# Mutating a minibinder against a Sphingobacterium glyoxalase

The target was a glyoxalase from Sphingobacterium.

Target sequence: MKRLYVILFLLLFGWDDFASAQATQPKDSLLLAKTFLLDIQRSLSKKQERQQKIVMLDSLINKGKSLDKVFHRSQLSHLSRSFQFILQSLVLYKSDLKIAADSPMERQYLDKNIPLLLKQIDNFRASRR

Starting binder: NREEELKDVEEDIKYLLRYIARNSEMKREAKDEEEREEAQRRIELAAEELAELLEARRRLRAQ

In silico complex, binder last:
Amino acid sequence: MKRLYVILFLLLFGWDDFASAQATQPKDSLLLAKTFLLDIQRSLSKKQERQQKIVMLDSLINKGKSLDKVFHRSQLSHLSRSFQFILQSLVLYKSDLKIAADSPMERQYLDKNIPLLLKQIDNFRASRR
Amino acid sequence: NREEELKDVEEDIKYLLRYIARNSEMKREAKDEEEREEAQRRIELAAEELAELLEARRRLRAQ
């Protein structure tokens, strides 16, 4: 039973170190960022009660902070800037949900700019072939 | 379409101005210097993006 809790903890917090170690090349960090952005879109599309959304956003923010460190090392400054705006917008969205506010501006920004960043990542990856 | 692009740019300008205001509050409420510096870095990054958006708005209005 104690080992299961440690495994679950590593899944929540250990992925940060693992992802950082695995994403040593720009191609790897872009793929991780793309996968994460798609995960955000999928997660935000679910119908969830406010408290469930807060828990989900906590998980996404923690993963995003970890990937932000890796993405910053790739030195793709324009893509990294957009990623940081998206990450902080999740933080602001969560803050509004915690005070029972519905914040359409943060949600609209995420809905608009996540697809734009995904397109920019795809374009950059195509140009490196 | 110029009108739709201008609307998109103006929405992003509004968002970034609010984003700067909210991060300025986080800077004032920061518990340590690390949090303060992170908030300041976010403000500076948003100011750079805002400047690009203001230039884009100017170009679209001149068309």

All structures and binding effects described here were predicted by computation, and none was measured in a laboratory.

## R18Y and R42Y

Due to R18Y and R42Y, the predicted interaction was reinforced. In the binder's first helix, Arg18 had formed salt bridges with target Asp96 and Glu106. Tyr18 instead hydrogen-bonded to target Ser103 and Glu106 and lay against Met105 and Glu106. In the second helix, Tyr42 retained the arginine's packing against target Gln88 but lost its hydrogen bond. Rigid rings may have suited these surfaces better than flexible arginines, although neither mutation was tested alone. The variant became the running best.

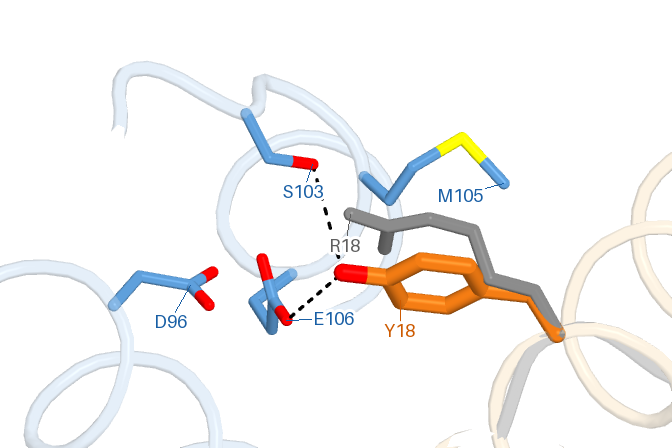
R18Y near target Asp96, Ser103, Met105 and Glu106, with the old side chain in gray, the new in orange and target residues in blue. Dashes in these pictures mark polar contacts in a single prediction; the discussion ignores those that don't recur across predictions.

## E5Y and Y15W

Judged against the running best, the E5Y/Y15W variant's modelled hold on the target was looser. Binder position 5 made no lasting contact with either side chain. Further along the first helix, Trp15 kept contact with target Met105 and Tyr109 and reached Glu106 and Gln108, but lost the tyrosine's hydrogen bond to Ser89. The wider contact apparently did not compensate, and the pair was discarded.

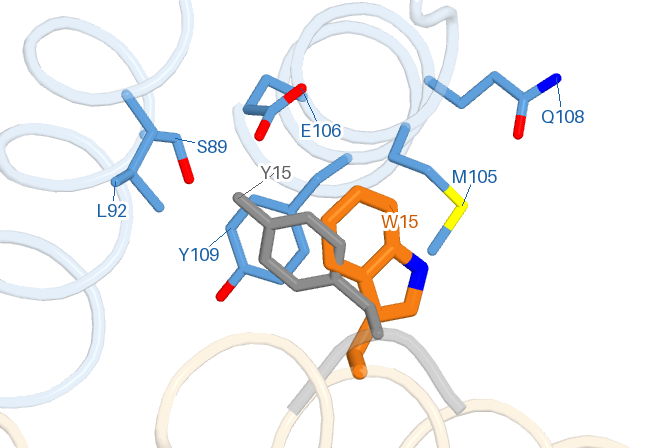
Y15W among target Ser89, Leu92, Met105, Glu106, Gln108 and Tyr109.

## A46G and E48Y

The binder's second helix was altered by A46G and E48Y, and its predicted grip was thereby loosened. Ala46 had rested against target Phe85, which glycine only grazed. Tyr48 lay against target Arg81 in place of a salt bridge, and binder Glu52 lost its bridge to that arginine too. These losses, or glycine's tendency to destabilize helices, could have been responsible. Neither mutation was kept.

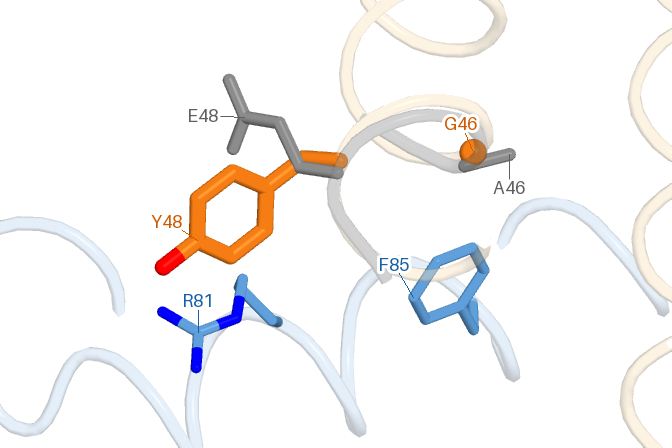
E48Y and A46G beside target Arg81 and Phe85.

## E5A and M26V

Carrying E5A and M26V, the binder was expected to attach less firmly. Position 5 again had no stable contact. Met26, late in the first helix, had brushed target Gln88, Val91 and Leu92, whereas the shorter valine fell out of reach. Such faint contacts explained little, though valine's poor fit to helices may have contributed. The running best stood.

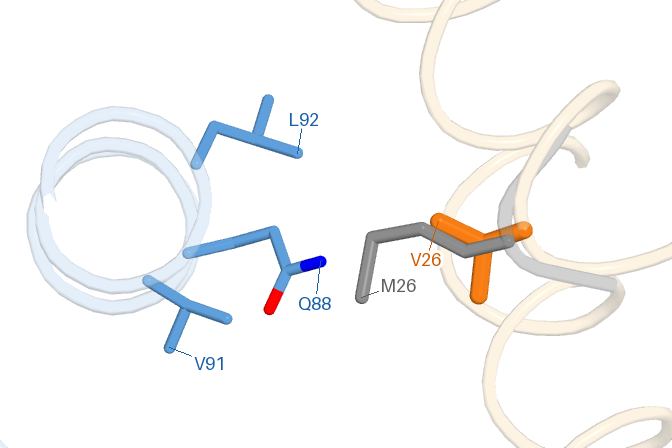
M26V near target Gln88, Val91 and Leu92.

## N23S

Due to N23S, the computed interaction was severely undermined, and the mutation was rejected. Both side chains at this first-helix position hydrogen-bonded to target Gln88. Elsewhere, however, binder Asp8 lost contact with target Lys112, and binder Tyr19 replaced Tyr15 as the partner of target Ser89. The shorter serine may have held Gln88 only at the cost of reseating the helix.

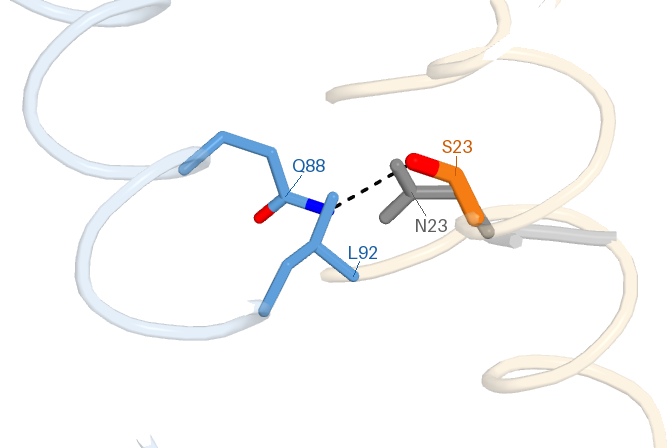
N23S beside target Gln88 and Leu92.

## A46F

Judged against the running best, the A46F variant's predicted hold was far looser. Phe46 touched target Gln88 as well as Phe85, but the binder shifted, and its Asp8 and Asp12 both lost target Lys112. The ring was probably too large for the space between the second helix and the target, so alanine stayed.

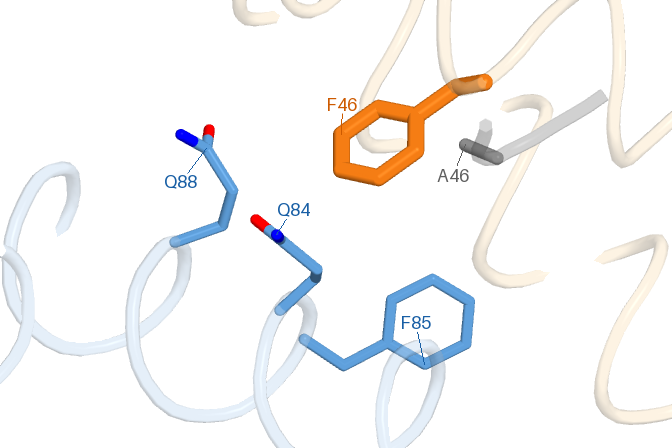
A46F beside target Gln84, Phe85 and Gln88.

## Y15F

The binder was altered by Y15F, which loosened its modelled grip. The ring still met target Met105 and Tyr109 and added Gln108, but had no hydroxyl for Ser89. Binder Tyr19 took over that bond, while binder Asp8 and Tyr18 lost their links to target Lys112 and Ser103, respectively. This single mutation suggested that the hydroxyl helped position the first helix, and Tyr15 was retained.

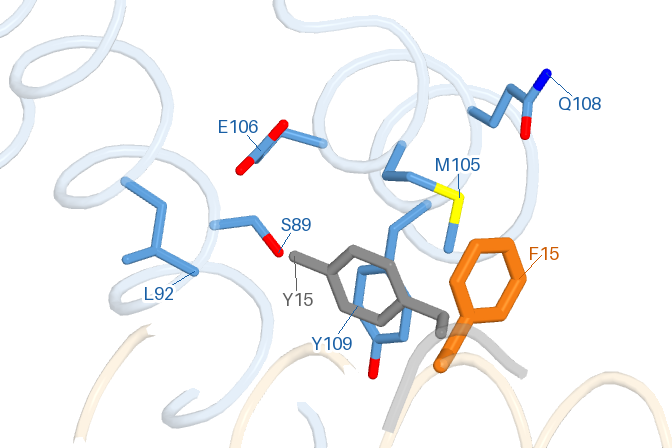
Y15F among target Ser89, Leu92, Met105, Glu106, Gln108 and Tyr109.

## A56P

Carrying A56P, the binder was predicted to attach less firmly. Neither residue made a persistent target contact, yet binder Asp8 parted from target Lys112 and binder Tyr18 from target Ser103. Proline cannot donate a backbone hydrogen bond and may have distorted the second helix, disturbing the interface indirectly. It was discarded.

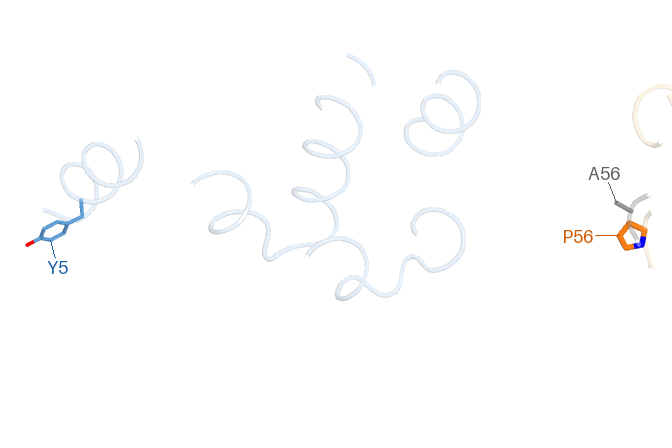
A56P, shown with target Tyr5.

## Y15I and Y18W

Due to Y15I and Y18W, the predicted interaction was greatly weakened. Ile15 touched only target Tyr109, giving up Ser89 and Met105. Trp18 covered target Leu92, Met105 and Glu106 but lost the hydrogen bonds to Ser103 and Glu106. This surface seemed to need polar partners as well as hydrophobic cover, although the cost could not be divided between the mutations. Both tyrosines stayed.

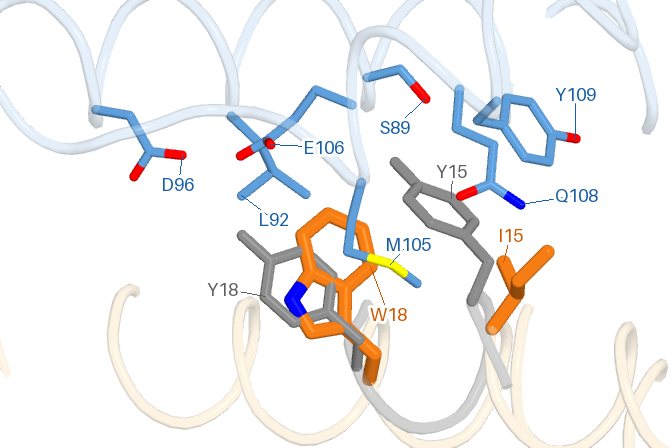
Y18W and Y15I among target Ser89, Leu92, Asp96, Met105, Glu106, Gln108 and Tyr109.

## D12K

Judged against the running best, the D12K variant's computed hold was much looser. Asp12, in the first helix, had formed a salt bridge with target Lys112. The new lysine merely brushed target Asn113, and binder Asp8 also lost Lys112. Replacing attraction with repulsion between like charges was the likely cause, and the mutation was dropped.

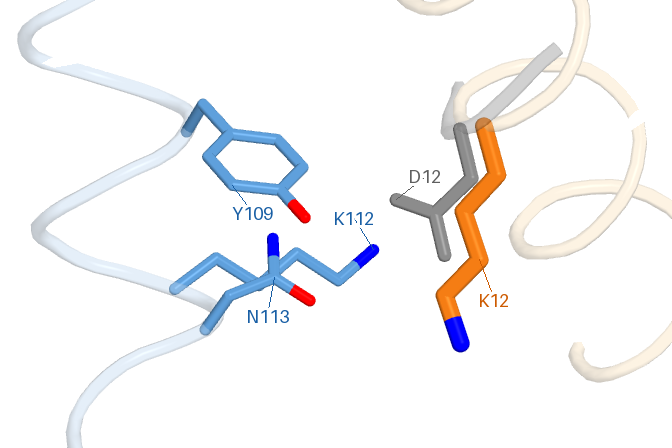
D12K near target Tyr109, Lys112 and Asn113.

## L16I

The binder was altered by L16I, and its predicted grip was thereby loosened. Both isomers leaned against target Phe85, but with isoleucine, binder Asp8 and Tyr18 lost target Lys112 and Ser103, respectively. Branching close to the backbone may have nudged the first helix out of position. Leucine was kept.

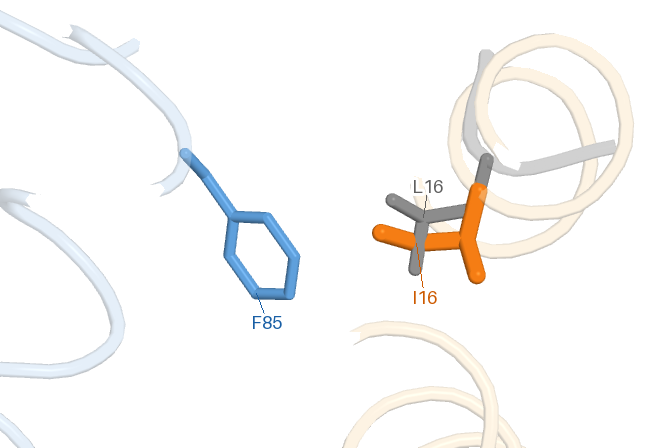
L16I against target Phe85.

## E52A

Carrying E52A, the binder was expected to attach with about equal firmness. Alanine removed a salt bridge from the second helix to target Arg81. That bridge appeared dispensable, perhaps because binder Glu49 also paired with the arginine. With no gain, the running best was unchanged.

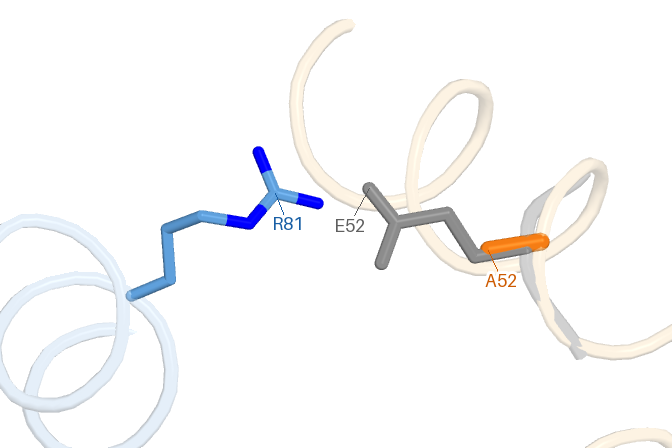
E52A near target Arg81.

## D8S

Due to D8S, the modelled interaction was reinforced. Asp8, early in the first helix, had engaged target Lys112 through packing, a salt bridge and a backbone hydrogen bond. Serine preserved the backbone bond and offered an uncharged hydrogen bond in place of the bridge. With binder Glu11 and Asp12 already supplying negative charge nearby, a small neutral partner may have fitted better. This variant became the running best.

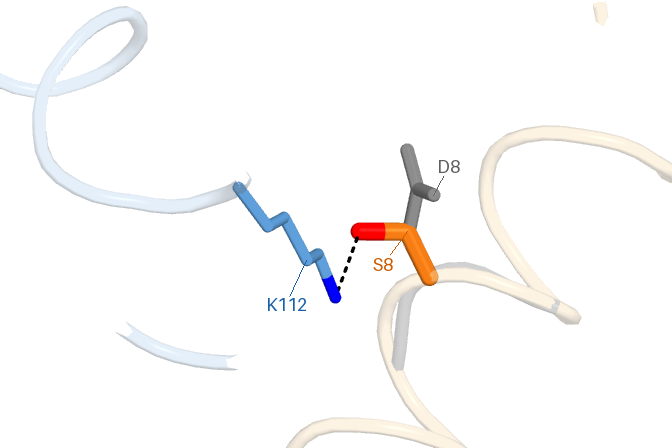
D8S beside target Lys112.

## S8V and L16I

Judged against the running best, the S8V/L16I variant's predicted hold was far looser. Val8 lost serine's hydrogen bonds and scarcely reached target Lys112, whose salt bridge with binder Glu11 also disappeared. Ile16 still met target Phe85. A nonpolar residue probably suited the lysine poorly, but L16I had been unfavorable alone, so valine could not take all the blame. Both were rejected.

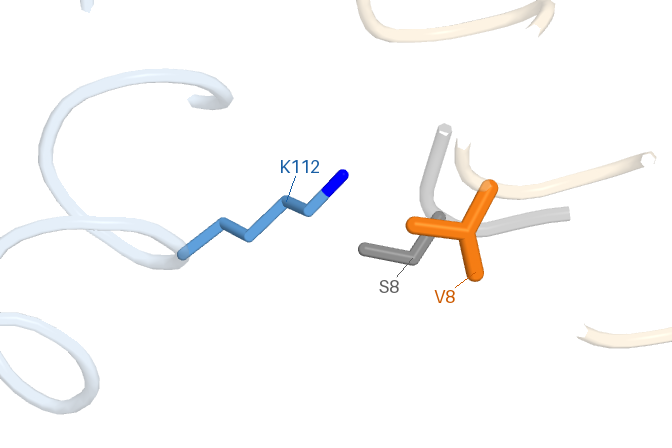
S8V beside target Lys112.

## Y18F and E49M

The binder was altered by Y18F and E49M, and its computed grip was greatly loosened. Phe18 lay against target Leu92, Met105 and Glu106 but lost the hydrogen bonds to Ser103 and Glu106, and binder Arg22 lost its bridge to Glu106. In the second helix, Met49 kept target Phe85 but abandoned Arg81. Either set of polar losses could have mattered, and neither mutation was carried forward.

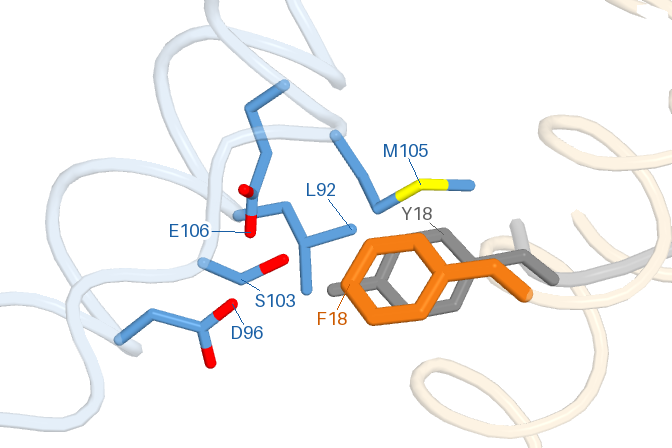
Y18F among target Leu92, Asp96, Ser103, Met105 and Glu106.

## Y19F

Carrying Y19F, the binder was predicted to attach more firmly, and the mutation was kept. Both rings at this first-helix position nestled against target Phe85, Gln88 and Leu92, so the contacts alone did not explain the gain. Unlike Tyr15, Tyr19 had made no steady hydrogen bond to the target in the running best. Removing its hydroxyl may have avoided the cost of burying an unpaired polar group.

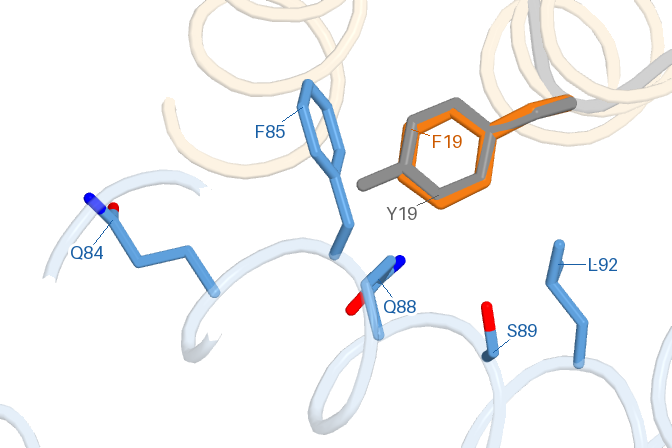
Y19F among target Gln84, Phe85, Gln88, Ser89 and Leu92.

## What the target wants from a binder

The best design combined D8S, R18Y, Y19F and R42Y, and its predicted binding was far stronger than that of the starting binder.

Final binder: NREEELKSVEEDIKYLLYFIARNSEMKREAKDEEEREEAQRYIELAAEELAELLEARRRLRAQ

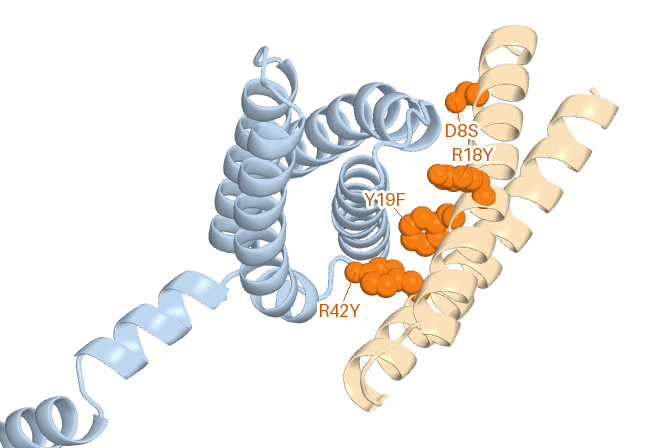
The final complex, with the target in pale blue, the binder in pale orange and the changed side chains as orange spheres.

The predictions favored a closely fitted hydrophobic center over target Phe85 and Leu92, with binder Leu16, Phe19 and a small Ala46. Binder Leu45 also lay there but was never varied. Beside this center, they favored Asn23 facing target Gln88, and tyrosines at 15 and 18, whose hydroxyls reached target Ser89, Ser103 and Glu106. The benefit of Tyr18 was seen only together with Tyr42.

Around target Lys112, the predictions favored a small polar residue at binder position 8 and an acid at 12. Binder Glu49 paired with target Arg81 and the untested Arg22 with target Asp96 and Glu106, while Glu52 appeared optional. The changes to avoid, by these predictions, were a positive charge at 12, bulk at 46, isoleucine at 16, a shorter side chain at 23, proline in the second helix and removal of hydroxyls that had target partners.